User: The target is a bacterial HEPN domain-containing protein: MKEFAATEWQRALRTLASGSQLVDTDPDSAASRAYYAAFHALTALFALRGQTFSKHSALRGALHRELIKTGQWSADIGRSYDFLIDMRETGDYGGLISVSQNDAGMALAKAESIIEAVKQYCPEFA

The starting nanobody, numbered sequentially along its chain, is: QVQLVESGGGLVQAGGSLRLSCAASGSTSSINTMGWYRQAPGKQRELVAAIFSGGNIVYADSVKGRFTLSRDNAKNTVYLQMNSLKPEDTAVYYCNVFAQRTYWGQGTQVTVSS

A model of the two together, with the target as the first chain:
Amino acid sequence: MKEFAATEWQRALRTLASGSQLVDTDPDSAASRAYYAAFHALTALFALRGQTFSKHSALRGALHRELIKTGQWSADIGRSYDFLIDMRETGDYGGLISVSQNDAGMALAKAESIIEAVKQYCPEFA
Amino acid sequence: QVQLVESGGGLVQAGGSLRLSCAASGSTSSINTMGWYRQAPGKQRELVAAIFSGGNIVYADSVKGRFTLSRDNAKNTVYLQMNSLKPEDTAVYYCNVFAQRTYWGQGTQVTVSS
């Protein structure tokens, strides 16, 4: 679990960096990378708590139930993750709707905020 | 808007060292990420190292243990210390900053001769 969590944490950081360089040229991909960066960071957090998930929706449920609704994290973090889900879904809808450069930039900033919340919650990632 | 000034590239023998720097100016209060990418002839641009606003650092596997990224927050400057250089490190190195948008430096050539 510690080794898996450390691996997922490093994937989160690499994915965030990769997405950050795409904002202007490929905003759909940048938004996808922002989502996965946050996803991997949260996966790392829950792995340290002995939890793993087979579905993305289960991870989202655990975030809201265990960290947001309990008051441990502000509701803004929950809204940020849901924004990332929305942006990834927007980029996936057949190319008929694309993510704007502005929204991709917001996605990357929100992903970093979630990563910072995980770091503060999990001293192991300091 | 963010402006980037890179310096420090050049020609060096294998096993040698170089130090790159990148200073950001302008609207720097919103910087989330600063780092370095590189592109060798005929290859895609790849991450070398990045530092995030919270202080986390990520390195490409090919440079871990040889390269060290550091940041001077007062100057909005990152430094890439490159030790034990190999011919495979030969590339144009680009400073990269994310602050809502992506900004790139002009690139600096690093050439490692055997």

Model: All structures and effects described here come from structure prediction, with no binding measurements behind them.

User: What does Y59Q/R101K do?

Model: The variant is predicted to bind worse, so the starting design remains the reference. In CDR2, position 59 loses its backbone hydrogen bond to the target's R14. In CDR3, R101 packs against and hydrogen-bonds to the target's Q101, whereas the lysine only grazes D24. Either loss could be responsible.

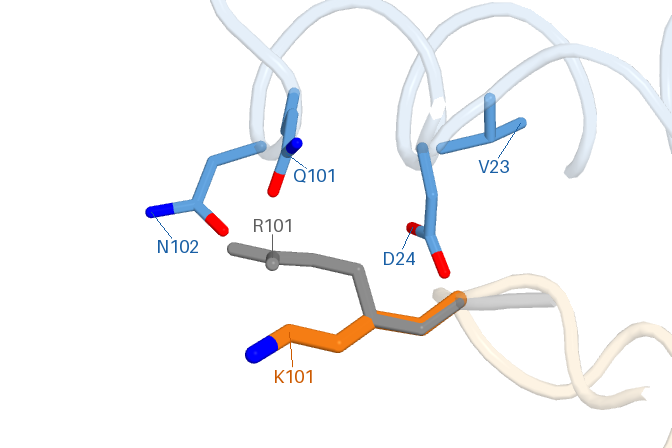
R101K near the target's V23, D24, Q101 and N102, with the old side chain gray, the new one orange and target residues blue. Only one of the repeated predictions is pictured each time, with dashes for its possible hydrogen bonds; the text goes by what most predictions agree on, which may be fewer bonds.

User: What about N56Q/N96G?

Model: Computed binding goes up, and this becomes the reference. In CDR2, N56 lies against the target's L13 and K119, while the longer glutamine keeps only K119. In CDR3, glycine gives up a faint contact with the target's Q21. Elsewhere, binder N32 settles against E112, and binder K64 no longer sits close to the like-charged R14. That may help, though neither mutation can be credited individually.

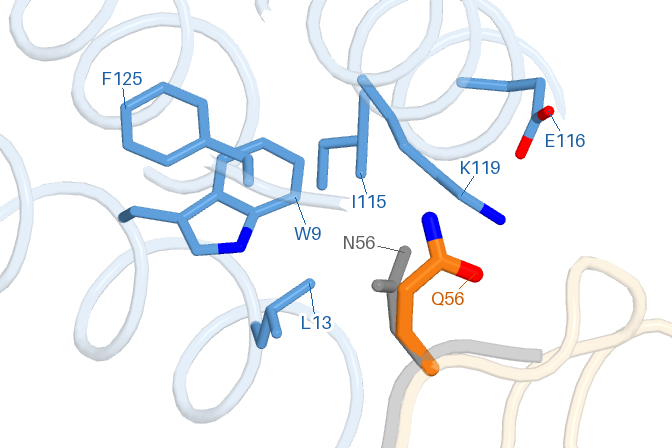
N56Q with the target's L13, I115, E116 and K119.

User: How does F98A/R101E fare?

Model: Predicted affinity falls sharply, and no reliable pose emerges. In the reference, CDR3's F98 rests on the target's S20, V23, G105 and L108, and R101 forms a salt bridge with its D24. Alanine removes the ring and glutamate reverses the charge, so both are plausible causes.

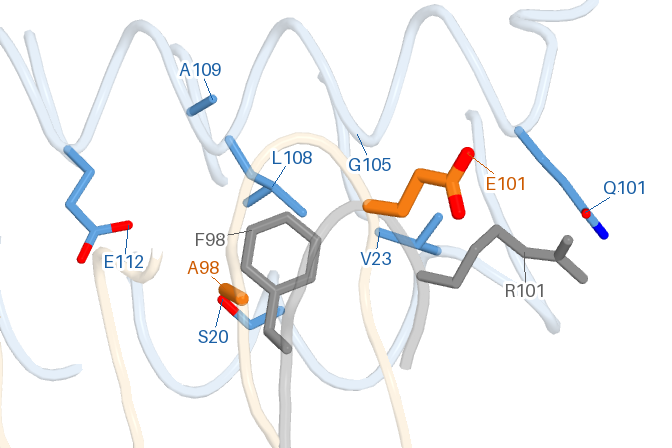
F98A/R101E with the target's S20, V23, Q101 and L108.

User: And N32F/F52Y?

Model: This is expected to be a much weaker binder, and its placement is uncertain. CDR1's N32 normally leans on the target's E112, while CDR2's F52 covers L13, L16, A17 and E112. The pair adds bulk beside an acidic residue and a hydroxyl on a largely nonpolar patch, but this step cannot separate the two.

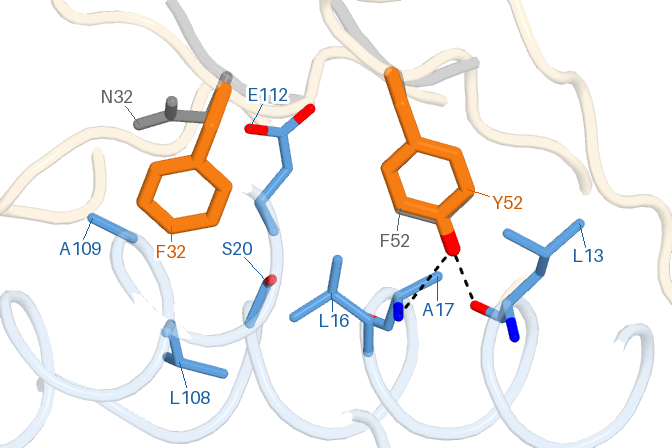
N32F/F52Y with the target's L13, L16, A17 and E112.

User: What happens with Y59W?

Model: Computed binding goes down. The reference's Y59 hardly reaches the target's R14, and tryptophan at this CDR2 position restores a backbone hydrogen bond to it. The contacts therefore do not explain the decline.

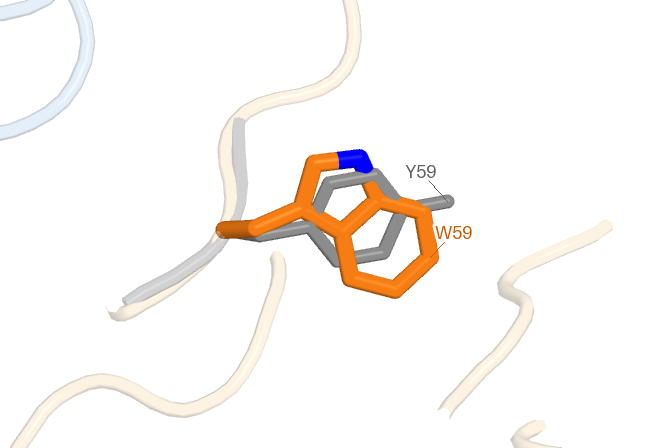
Y59W, with no target residue near enough to be drawn.

User: What is the effect of T102D in CDR3?

Model: The variant is predicted to bind far worse and has no dependable pose. The binder's T102 donates a hydrogen bond to the backbone of the target's S20. Aspartate would put a negative charge near that backbone and the target's D24, which is probably unfavorable.

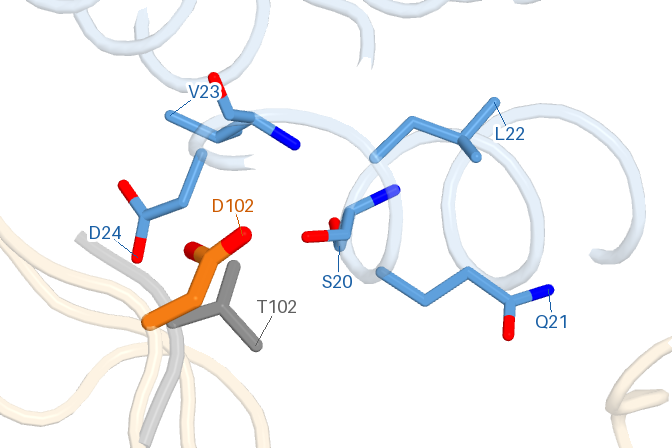
T102D laid onto the earlier design's pose, with the target's S20, Q21, V23 and D24.

User: What does F52Y do alone?

Model: Predicted affinity drops steeply, with no trustworthy pose, so this mutation does heavy damage even without N32F. Tyrosine adds just a hydroxyl to the ring covering the target's L13, L16, A17 and E112. The site may lack room for it, or a partner to replace the water it sheds on burial.

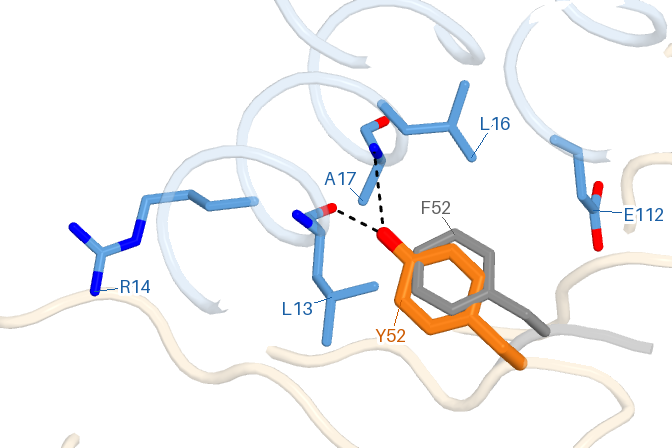
F52Y with the target's L13, L16, A17 and E112.

User: How about Q100N?

Model: It is expected to be a weaker binder. CDR3's Q100 only brushes the target's V23 and G105, and the shorter asparagine adds equally faint contacts with Q101 and A109. Binder K64 also returns to the vicinity of the target's R14, where repulsion might contribute, but the cause is unclear.

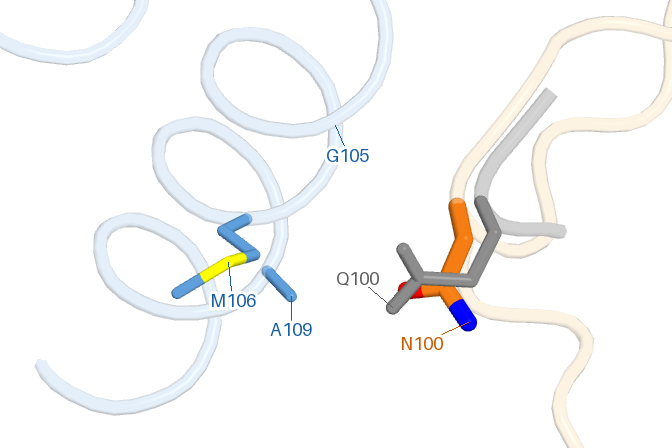
Q100N with the target's G105, M106 and A109.

User: What comes of S53R/F98I?

Model: Computed binding goes down a long way. CDR2's S53 hydrogen-bonds to the target's E112 through both backbone and side chain. Arginine loses both bonds and merely skims E112 and E116, despite its complementary charge. Isoleucine at binder position 98 keeps the target's S20 and L108 but loses V23 and G105. Both sites are thinned out, so the blame cannot be assigned to one.

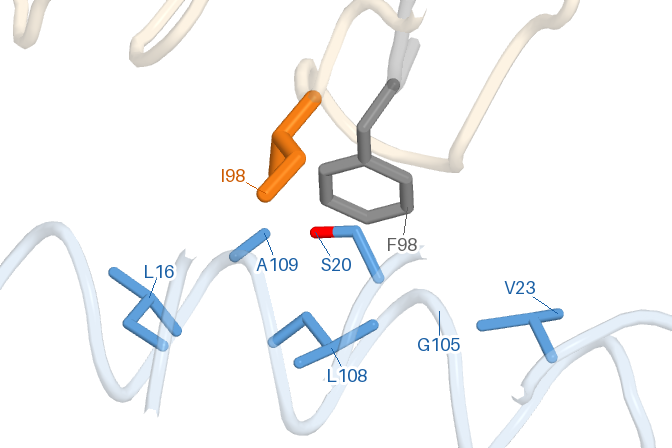
F98I with the target's S20, V23, G105 and L108.

User: And F98N?

Model: The design is predicted to bind much worse, and no convincing pose is found. A small polar amide replaces the ring lying across the target's S20, V23, G105 and L108. Together with the alanine and isoleucine variants, this suggests that the patch needs a broad hydrophobic surface.

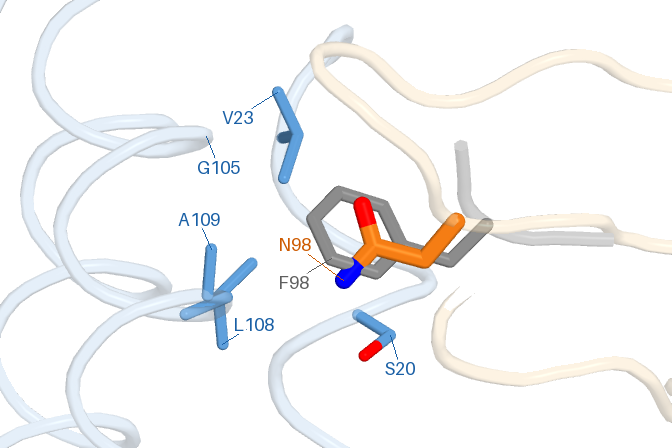
F98N with the target's S20, V23, G105 and L108.

User: What does S53A change?

Model: Predicted affinity stays about level, and the reference is unchanged. Alanine loses the side-chain hydrogen bond to the target's E112 but keeps the backbone one. The hydroxyl seems dispensable, provided the residue lets the backbone approach the glutamate.

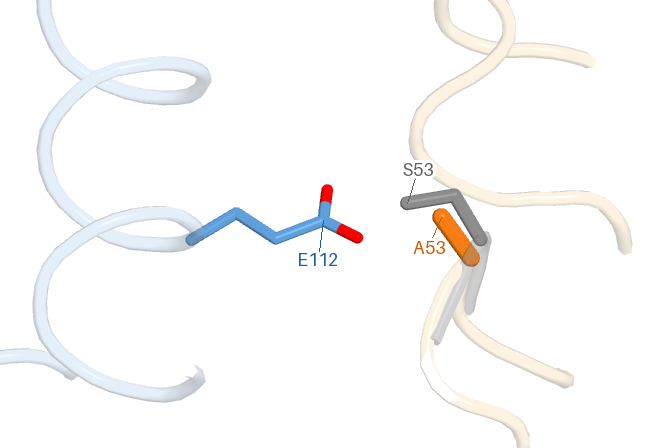
S53A with the target's E112.

User: How does T102A turn out?

Model: Predicted affinity rises, and the mutation joins the reference. Threonine's bond to the backbone of the target's S20 gives way to one between the alanine's backbone and D24. Binder F98 gains the target's Q21 while losing V23 and G105. A small neutral residue may let CDR3 settle more comfortably. Binder K64 is near R14 again, so that proximity does not rule out a gain.

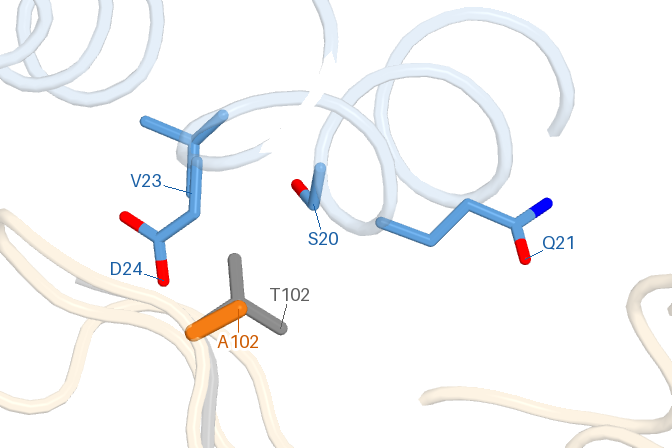
T102A with the target's S20, Q21, V23 and D24.

User: What about G54Y in CDR2?

Model: It is expected to be a stronger binder and becomes the new reference. Glycine offers only a backbone hydrogen bond to the target's K119, whereas tyrosine lies against E112 and E116. Binder Q56 now hydrogen-bonds to K119 and the backbone of A126, and binder Q100 to the backbone of the target's N102. The ring probably helps by covering more of the helix, since even glutamates have nonpolar stems to rest on.

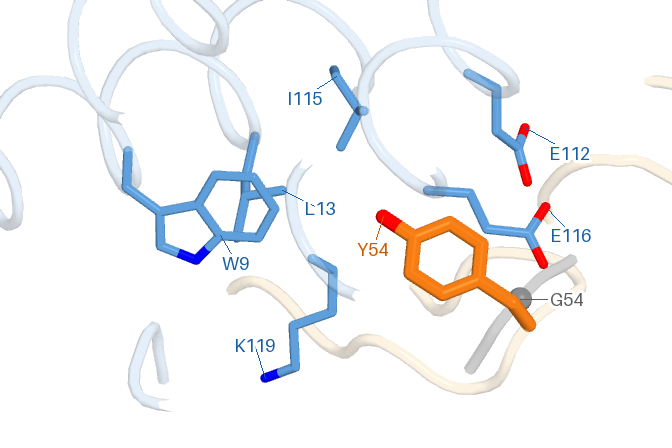
G54Y with the target's E112, I115, E116 and K119.

User: What does F52I/V58Y do?

Model: Computed binding goes down. Isoleucine keeps the target's L16 and E112 and gains I115, but leaves L13 and A17. Tyrosine at CDR2 position 58 touches the target's L13 and R14, as valine does. Hydrogen bonds from binder R45 to Q21 and binder Q56 to K119 disappear, though Q56 finds E116. Losing the ring at 52 is a plausible cause, but it is not isolated here.

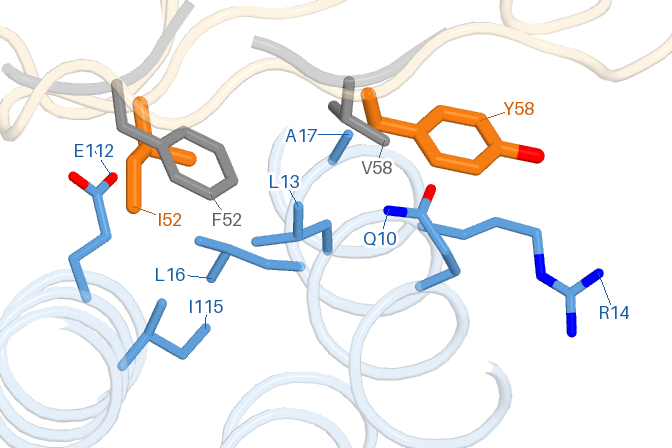
F52I/V58Y with the target's L13, R14, L16, A17 and I115.

User: And V58Y/Q100N?

Model: Computed binding is essentially unchanged, so the reference stays. Binder Y58 again meets the target's L13 and R14. Position 100 trades its hydrogen bonds with the target's N102 for one from its own backbone to Q101. Binder Q56 gains the target's W9, while binder D61 loses its salt bridge with R14. These shifts may cancel, and the apparent tolerance of Y58 points toward F52I in the previous step.

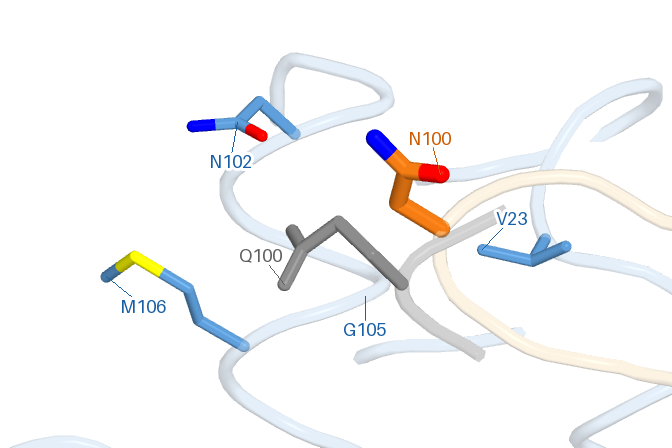
Q100N with the target's V23, N102, G105 and M106.

User: What happens with A102Y?

Model: Predicted affinity falls heavily, and the binder cannot be placed with confidence. In the current reference, its A102 makes only glancing contact with the target's V23 and D24. Tyrosine probably crowds this spot. With alanine preferred to threonine and aspartate also disfavored, the position appears to suit something small and uncharged.

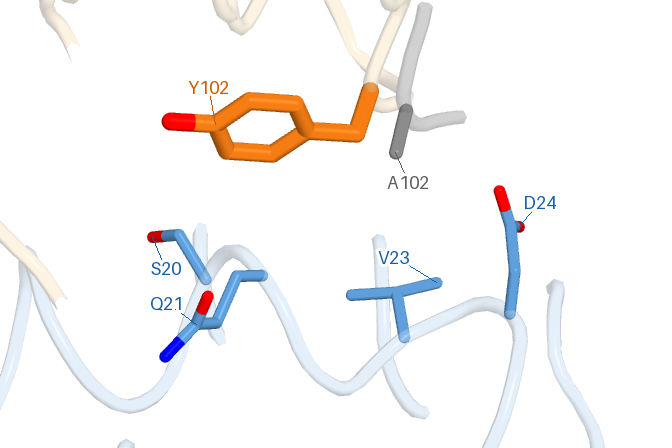
A102Y with the target's S20, Q21, V23 and D24.

User: How does N32S/Y59K fare?

Model: This pair is predicted to bind far worse. Serine turns the binder's faint contacts with the target's A109 and E112 into a hydrogen bond to E112. Lysine, like tyrosine, scarcely touches the target's R14, but brings a like charge. Meanwhile binder F52 loses A17 and E112, and binder S53 loses its backbone bond to E112. Disturbing CDR2 may outweigh the new bond, whichever mutation is responsible.

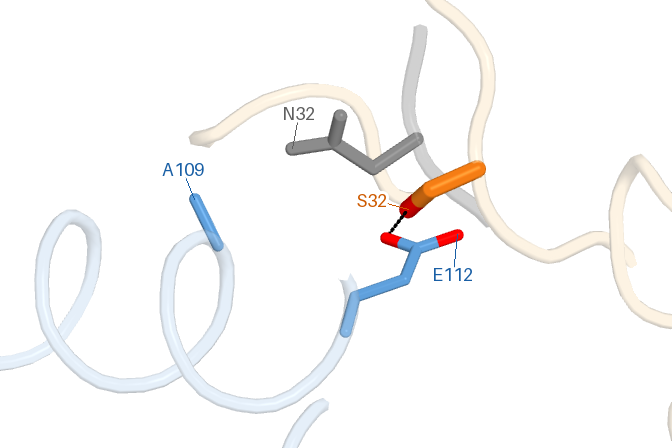
N32S with the target's A109 and E112.

User: What about F52W?

Model: Computed binding drops sharply, leaving no credible pose. Tryptophan must fit a larger ring system, with a polar NH, where phenylalanine meets the target's L13, L16, A17 and E112. Both larger aromatics fare badly, and the isoleucine variant also declines, suggesting a site closely matched to phenylalanine.

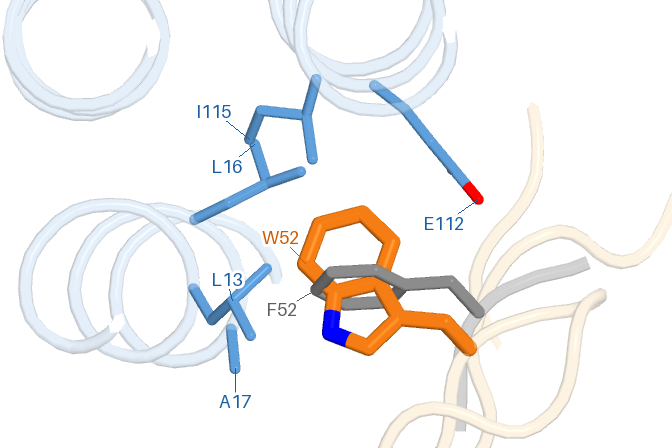
F52W with the target's L13, L16, A17 and E112.

User: And Q56Y?

Model: It is expected to be a much weaker binder. Tyrosine keeps glutamine's contact with the target's L13 but loses the hydrogen bonds to K119 and the backbone of A126. Binder Q100 also loses its bonds to the target's N102. A flexible amide apparently serves this polar edge better than a rigid ring.

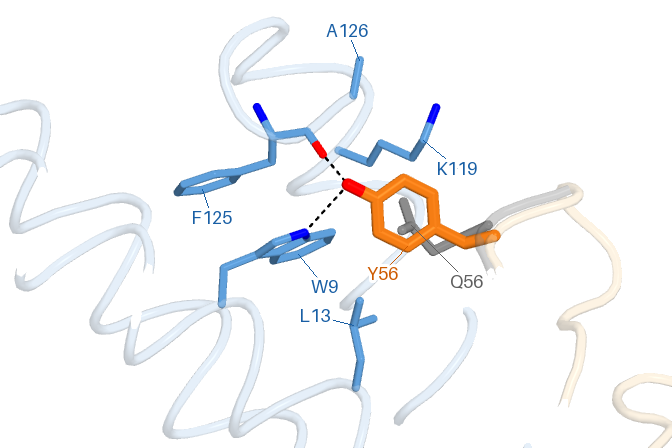
Q56Y with the target's L13, K119, F125 and A126.

User: Which design is best overall, and what does this target want?

Model: The best carries G54Y/N56Q/N96G/T102A. It has a confidently modelled interface and is predicted to bind far better than the start: QVQLVESGGGLVQAGGSLRLSCAASGSTSSINTMGWYRQAPGKQRELVAAIFSYGQIVYADSVKGRFTLSRDNAKNTVYLQMNSLKPEDTAVYYCGVFAQRAYWGQGTQVTVSS

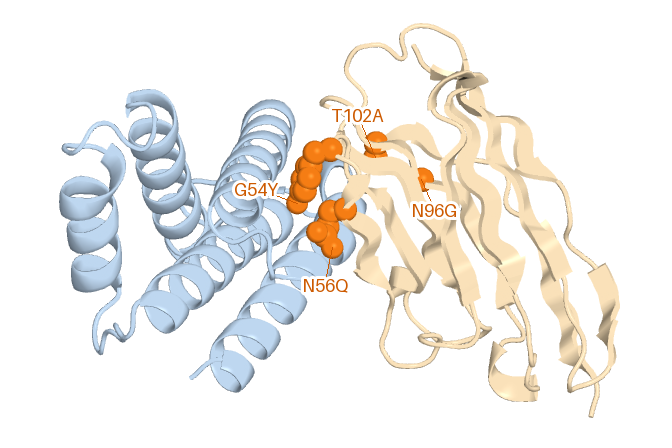
The final complex, with the target pale blue, the binder pale orange and side chains that differ from the start as orange spheres.

The predictions favor two phenylalanines on the binder: F52 on the target's L13, L16 and A17, and F98 beside its S20 and Q21. Around F52, they favor a small residue at 53 whose backbone reaches the target's E112, tyrosine at 54 against E112 and E116, and glutamine at 56 bonding to K119 and A126. In CDR3, they favor alanine at 102, while glycine at 96 is supported only alongside N56Q. Framework residues Y37, R45, L47, D61 and W104 complete the modelled interface along the target's R14, A17 and Q21, though none is varied.

The predictions argue against replacing either phenylalanine, putting bulk or negative charge at binder position 102, or placing tyrosine at 56. Every variant that replaces the binder's Y59 also has lower computed binding, although its contacts do not show why.